# Designing a minibinder against a UDP-N-acetylglucosamine-peptide N-acetylglucosaminyltransferase

The target is a UDP-N-acetylglucosamine-peptide N-acetylglucosaminyltransferase from Pseudomonadota, or possibly one domain of it.

Target sequence: MKEMIEARRLVDEAWQRLQHWDSNIAAAQALLEHARASHPHDPQVLTCLGALLCDRALYREAETVLREALARGSLDRHTTFNLAVAVFNTGTRRQALALFGAAAKLQPSAITWGAYFDPHGQ

Starting binder: FSEKDMRNPPARVLVTLVELIKSDEVPEDEKKEYARVLAELYFGGVAPDMSEELREEIEKVLKERGLL

Co-folded model of the target and the binder:
């Protein structure tokens, strides 16, 4: 919980002040990997890690952890939303649109967040 | 669209969908799918803190397509 709150703060700051990007993203990654080591199948941890991996353009890795979060029963909008971001860049646009539509019908968790969306994967 | 929207990850998705719907390079059948998803995300409360400028543009696009 505290690790995810701090990771979110670091990610938000990285997007606000891009000169801090490398250091903040590395610190957020370390916090989320530590949380994952403690709670290896927690859908909320996996959802946040997936968002960070998307922000790093590591879309295949993000897809893997986000599909695991879904398999573990996540109903969090952010899990499906972040998977849609990853799939937009790794799969077909149609598959990603279906996931965005599914995510729109869910509620977000307060402690998870949505990945940055980059349309270069058109 | 504003820097506020570009630094707001859920709003960035909405901006991208609007841009795809407006693009001359996107076939109309794809634009219909983008507009449907845009409406679902918009009415589903994705990016509730988006700029007024983005919200107005989304509503204009949705109205033009009979989704508002």
């Amino acid at each position: 919980m505290k690790e995810m709150i701090e990771a979110r703060r670091l990610v938000d700051e990285a997007w606000q002040r891009l000169q801090h990007w490398d250091s903040n993203i590395a610190a957020a990654q370390a916090l989320l990997e530590h949380a994952r080591a403690s709670h290896p199948h927690d859908p909320q941890v996996l959802t946040c890690l997936g968002a960070l991996l998307c922000d790093r353009a590591l879309y295949r890795e993000a897809e893997t952890v986000l599909r695991e979060a879904l398999a573990r029963g996540s109903l969090d909008r952010h899990t499906t939303f972040n998977l849609a971001v990853a799939v937009f860049n790794t799969g077909t646009r149609r598959q990603a649109l279906a996931l965005f539509g599914a995510a729109a019908k869910l509620q977000p968790s307060a402690i998870t967040w949505g990945a940055y969306f980059d349309p270069h994967g058109q | 669209f504003s820097e506020k929207d570009m630094r707001n990850p859920p709003a960035r998705v909405l901006v991208t969908l609007v841009e795809l719907i407006k693009s001359d390079e996107v076939p109309e059948d794809e634009k219909k799918e983008y507009a449907r998803v845009l409406a679902e995300l918009y009415f589903g409360g994705v990016a509730p803190d988006m700029s007024e400028e983005l919200r107005e543009e989304i509503e204009k696009v949705l109205k033009e397509r009979g989704l508002l």

All structures and effects on binding described here are computed predictions, not laboratory measurements.

1. Would the E40Y mutant bind better or worse than the starting design, our first incumbent? Worse, by prediction. An aromatic ring replaces an acid in the binder's third helix, but neither version settles into a reliable position on the target, so contacts cannot tell us why.

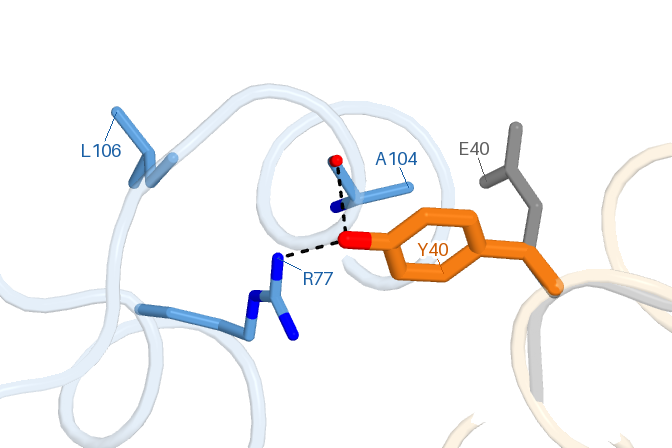
E40Y near target Arg77, Ala104 and Leu106, with the old binder laid onto the new pose, the old side chain gray, the new one orange and target residues blue. In every panel, a dashed line is a polar contact in that particular model; only those that persist from model to model count as bonds in the text.

2. Does V13P improve the fit to the target? No, predicted binding worsens. Proline lacks a backbone amide hydrogen and may disturb the binder's second helix, though neither design has a trustworthy pose to support that inference. Val13 stays.

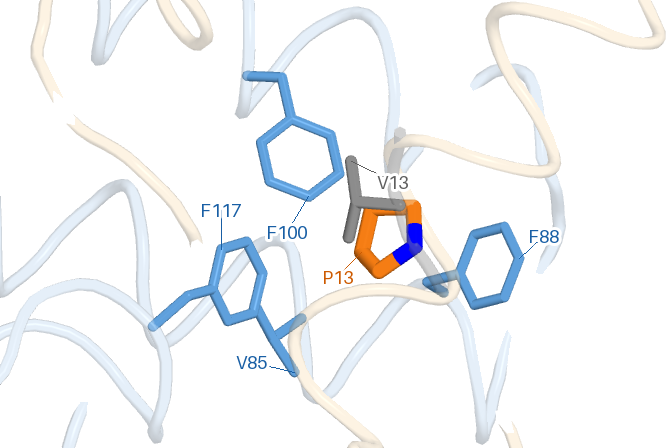
V13P near target Val85, Phe88, Phe100 and Phe117, with the old binder laid onto the new pose.

3. What should we expect of G44K? Binding is likely impaired. A long, positive side chain replaces glycine at the end of the binder's third helix, where backbone flexibility may be useful. With both placements uncertain, that is only a guess, and the starting design remains the incumbent.

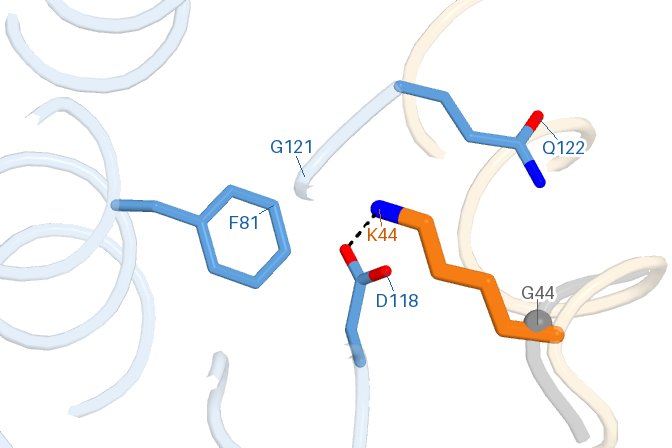
G44K near target Phe81, Asp118, Gly121 and Gln122, with the old binder laid onto the new pose.

4. Does L17F compromise binding? No, it is a predicted improvement. The binder now takes a credible position, with Phe17 in its second helix resting against target Leu97 and Phe100. The broader aromatic side chain plausibly covers this hydrophobic patch better than leucine can. This mutant becomes the incumbent.

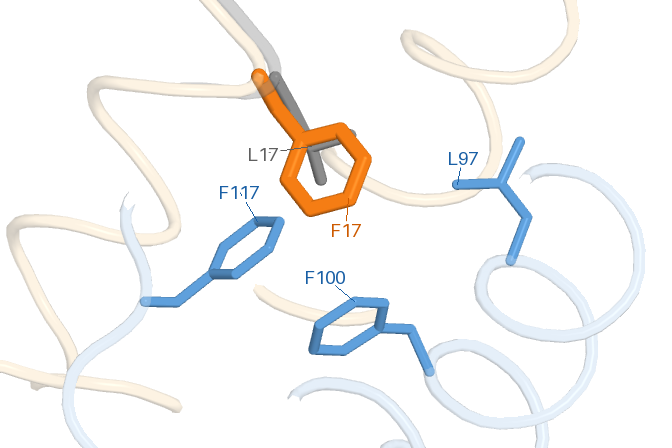
L17F beside target Leu97, Phe100 and Phe117.

5. Would a mutant with F17Y and E40L bind better or worse than the incumbent? Far worse, the prediction says, and its placement becomes unreliable. Binder Phe17 lay against target Leu97 and Phe100, while binder Glu40 only grazed target Gly101 and Ala104. Burying tyrosine's hydroxyl in a nonpolar patch could be costly, but its effect cannot be separated from that of Leu40. Neither replacement is kept.

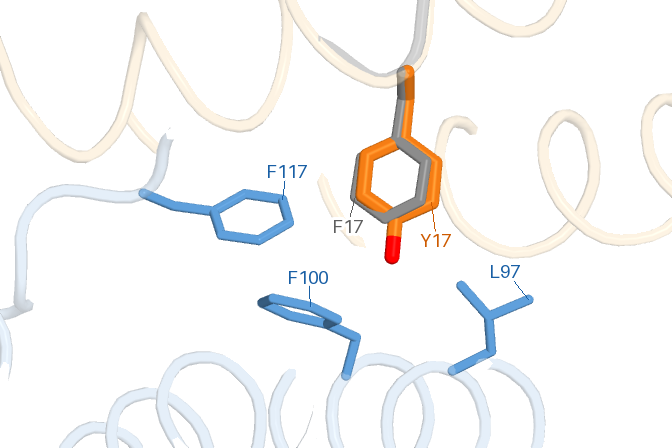
F17Y near target Leu97, Phe100 and Phe117, with the mutant laid onto the earlier design's pose.

6. Does L20K make the binder a better match for the target? Yes, predicted binding improves greatly. Neither leucine nor lysine holds a consistent target contact from this spot in the second helix, so direct contacts do not explain the gain. Perhaps a charged side chain suits a partly exposed position better. The incumbent now carries L17F and L20K.

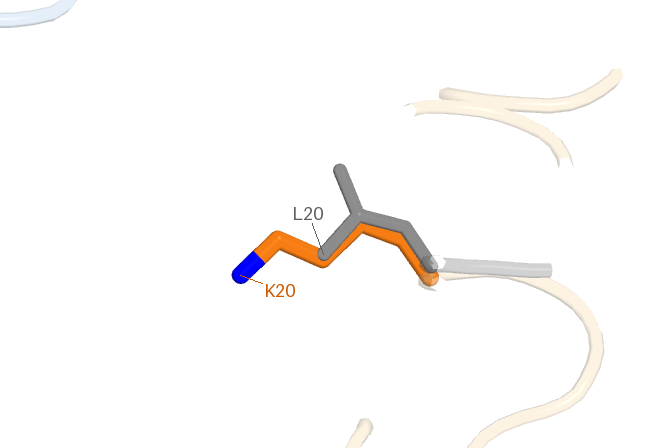
L20K, with no target residue near enough to draw.

7. What outcome should we expect from P9K? Binding is likely improved. Pro9, at the start of the binder's second helix, lies against target Gly114, Ala115 and Tyr116. Lys9 still packs against the latter two, hydrogen-bonds to the Gly114 backbone and forms a salt bridge with target Asp55. Its length and charge probably let it combine nonpolar packing with polar bonds beyond proline's reach. P9K is carried forward.

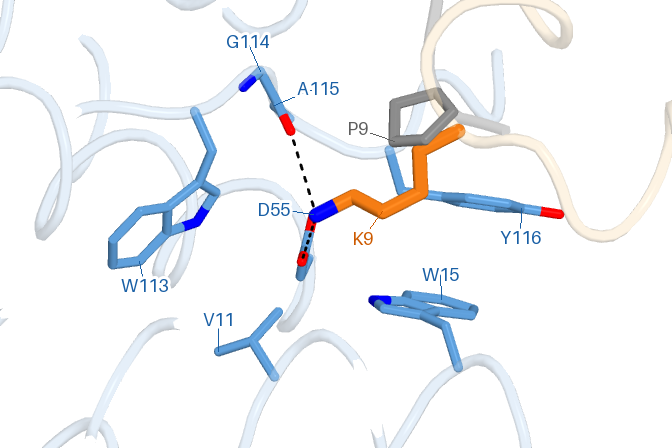
P9K among target residues including Trp15, Asp55, Gly114, Ala115 and Tyr116.

8. Do R7K and Y34I together compromise binding? Yes, they are predicted to. Binder residue 7 merely brushes target Gln16 as either arginine or lysine. In the third helix, binder Tyr34 spans target Arg93 and Leu97, whereas the shorter Ile34 reaches only Leu97. That lost contact is a plausible cause, although neither replacement is tested alone. Both are dropped.

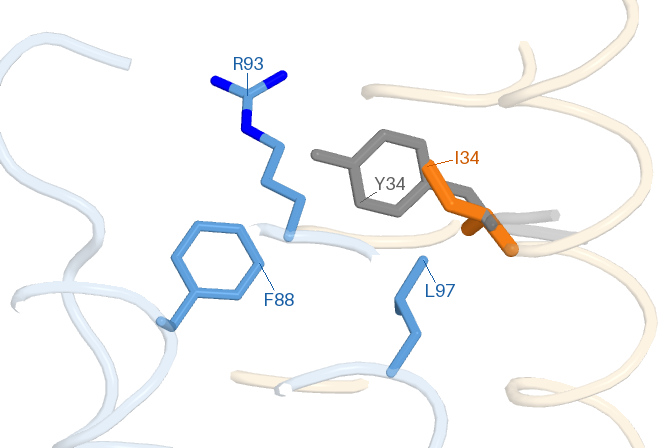
Y34I beside target Phe88, Arg93 and Leu97.

9. Would the L41Y mutant bind better or worse than the incumbent? Much worse, as modelled. Leu41 in the binder's third helix sits against target Phe100, while Tyr41 meets target Phe81 and Ala104 instead. Binder Val13 also loses target Phe100, binder Phe17 loses target Leu97, and binder Glu30 loses its salt bridge to target Arg93. Such scattered losses suggest that the larger ring shifts both helices. Leu41 stays.

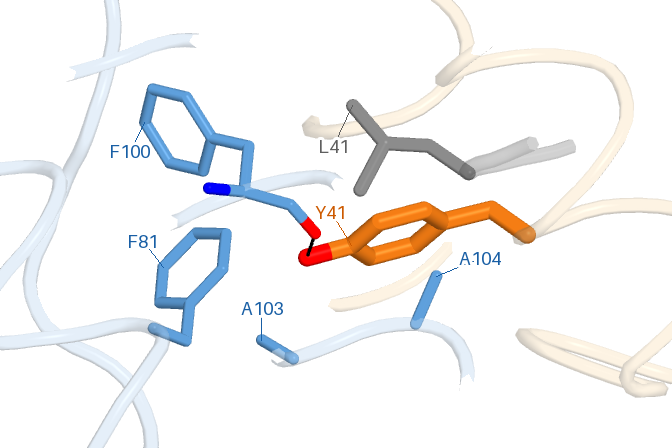
L41Y beside target Phe81, Phe100, Ala103 and Ala104.

10. Does S23N improve complementarity with the target? No, predicted binding is essentially unchanged. One small polar residue replaces another in a binder loop, and neither keeps a lasting hold on the target, which probably explains the indifference. The incumbent retains Ser23.

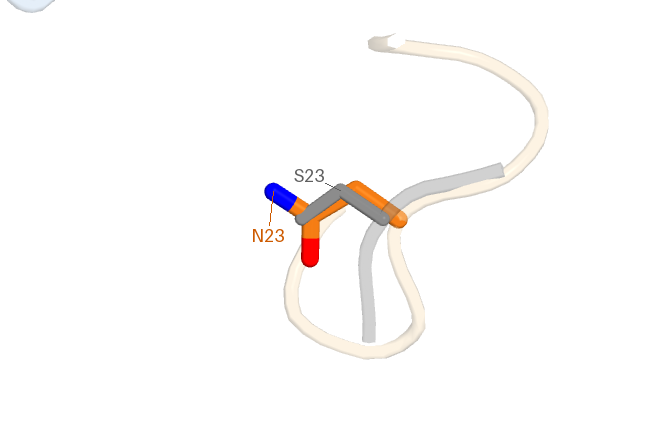
S23N, with no target residue within drawing distance.

11. How should we expect G45Y to fare? Binding is likely comparable to the incumbent's. Gly45, in a binder loop, only skims target Arg77, whereas Tyr45 makes a backbone hydrogen bond to it. Neighboring binder Val46 also gains packing against target Phe81 and Ala104. These additions bring no clear predicted benefit, so Gly45 stays.

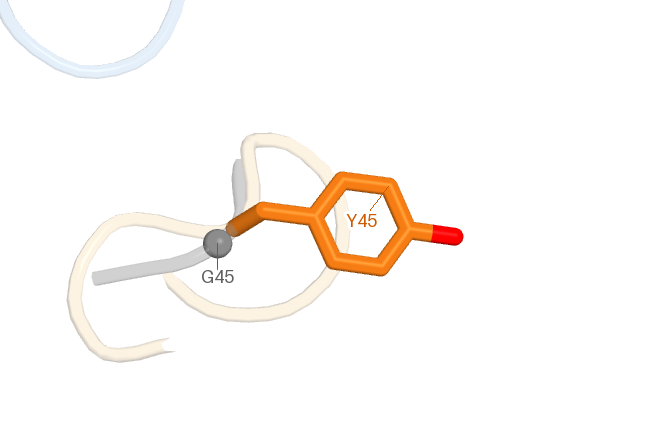
G45Y, with no target residue close enough to show.

12. Do T16I and D29E compromise binding? No, together they are a predicted improvement. Binder Ile16 meets target Phe117 and Pro119 just as threonine did, and its wholly nonpolar side chain may suit those rings better. Binder residue 29 has no stable target contact in either form, though glutamate generally favors a helix more than aspartate does. Either replacement could be responsible. Both join the incumbent, even though binder Lys9 loses its hydrogen bond to target Gly114.

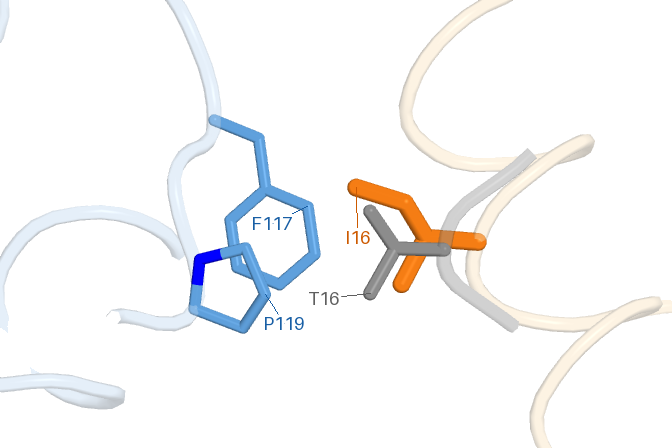
T16I beside target Phe117 and Pro119.

13. Would the G45K mutant bind better or worse? Neither; it is predicted to be about the same. Like tyrosine, lysine turns a glancing contact with target Arg77 into a backbone hydrogen bond. Binder Val46 trades target Arg77 for Phe81 and Ala104, and binder Lys9 regains its bond to target Gly114. Two very different side chains give similar results, suggesting that this loop position is tolerant. The incumbent stands.

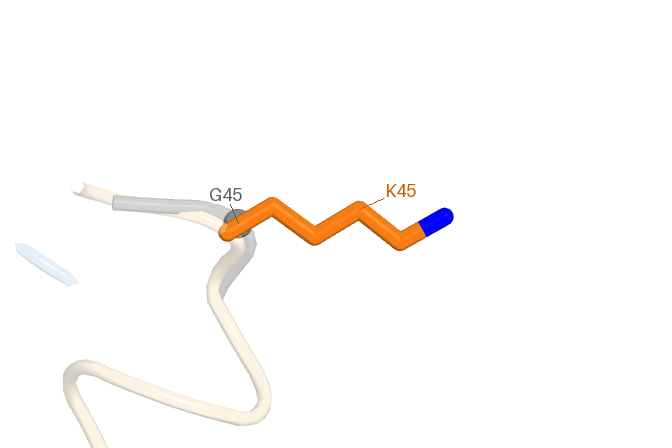
G45K, with no target residue near enough to appear.

14. Does P10E improve the fit at the interface? No, computed binding stays about level. Binder Pro10 hardly reaches target Phe81, while Glu10 packs against it and forms a salt bridge with target Arg77. However, adjacent binder Lys9 loses its salt bridge with target Asp55, so gain and loss may cancel. Pro10 is retained.

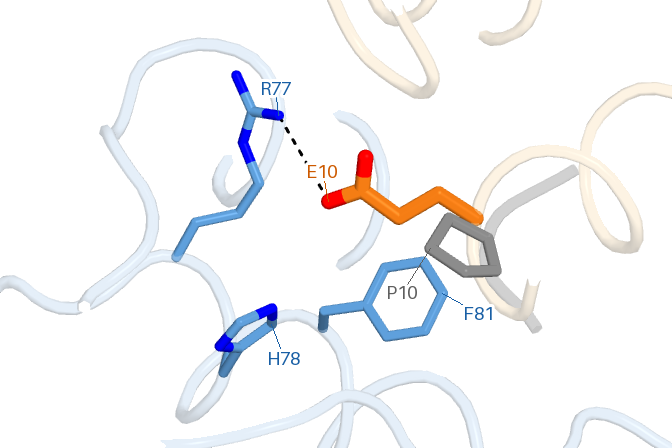
P10E beside target Arg77, His78 and Phe81.

15. What is the expected effect of V13W? Binding is likely to be severely impaired. Binder Val13 nestles among target Phe81, Phe100 and Phe117. Trp13 keeps the first two and adds target Val85, Phe88 and Asp118, but gives up Phe117. Binder Lys9 recovers its bond to target Gly114, while binder Lys20 loses a hydrogen bond that it makes to the target's Gln122 backbone in the incumbent. Tryptophan probably overfills this cluster and displaces the helix, so Val13 stays.

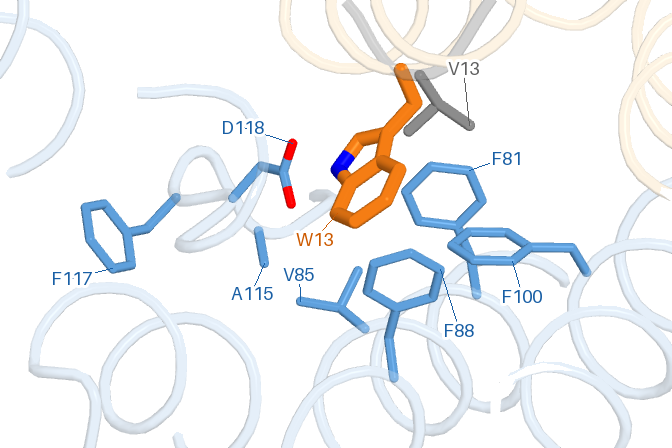
V13W among target residues including Phe81, Val85, Phe88, Phe100, Phe117 and Asp118.

16. Do E33W and E40W compromise binding? Yes, the predicted loss is large, and no dependable pose remains. Binder Glu33 formed salt bridges with target Arg93 and Arg94, which tryptophan cannot make, while binder Glu40 had only faint contact with target Gly101 and Ala104. Lost charge pairing is a reasonable suspect, but added bulk at either site could contribute. Neither replacement is kept.

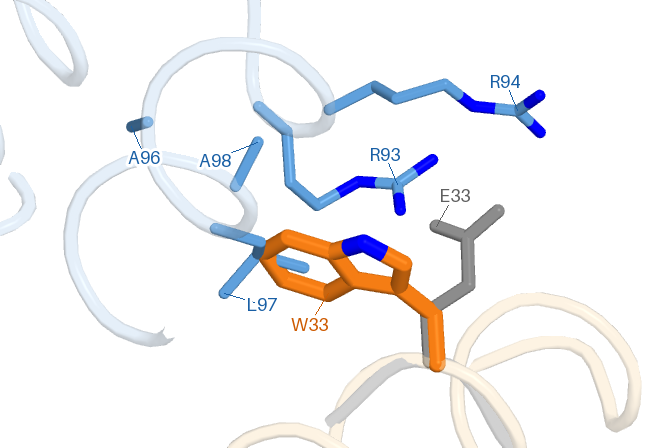
E33W near target Arg93, Arg94 and Leu97, with the mutant laid onto the earlier design's pose.

The best design overall carries P9K, T16I, L17F, L20K and D29E. It has a confidently modelled interface and is predicted to bind far better than the starting design.

Final binder: FSEKDMRNKPARVLVIFVEKIKSDEVPEEEKKEYARVLAELYFGGVAPDMSEELREEIEKVLKERGLL

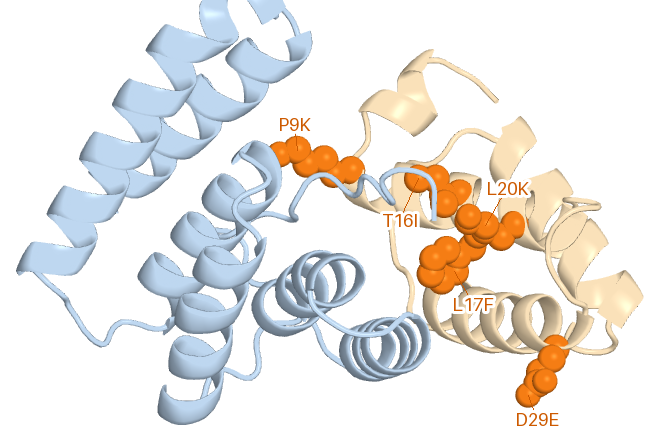
The whole final complex, with the target pale blue, the binder pale orange and the side chains that differ from the start as orange spheres.

The predictions favor a binder that covers the target's hydrophobic surface with carefully sized nonpolar side chains. In the binder's second helix, compact Val13 fits among target Phe81, Phe100 and Phe117, Ile16 meets target Phe117 and Pro119, and aromatic Phe17 covers target Leu97 and Phe100. From the third helix, aliphatic Val37 and Leu41 also rest on target Phe100, while the ring of Tyr34 spans target Arg93 and Leu97.

Around this core, the favored design supplies complementary charges: binder Lys9 for target Asp55, binder Glu30 for target Arg93, and binder Glu33 for target Arg93 and Arg94. Hydrogen bonds link binder Arg12 to target Tyr116 and the Phe117 backbone, and the binder's Gly44 backbone to target Arg77. Lysine is strongly preferred to leucine at binder position 20, although that gain appears before its bond to target Gln122 does.

The predictions argue against tryptophan or proline at binder position 13, tyrosine at 40 or 41, and lysine at 44. Replacing Phe17, Glu33 or Tyr34 also looks risky, with evidence only from paired replacements, while the changes tried at loop positions 23 and 45 make little difference. Above all, the predictions favor preserving the snug hydrophobic core and its charged rim over adding contacts for their own sake.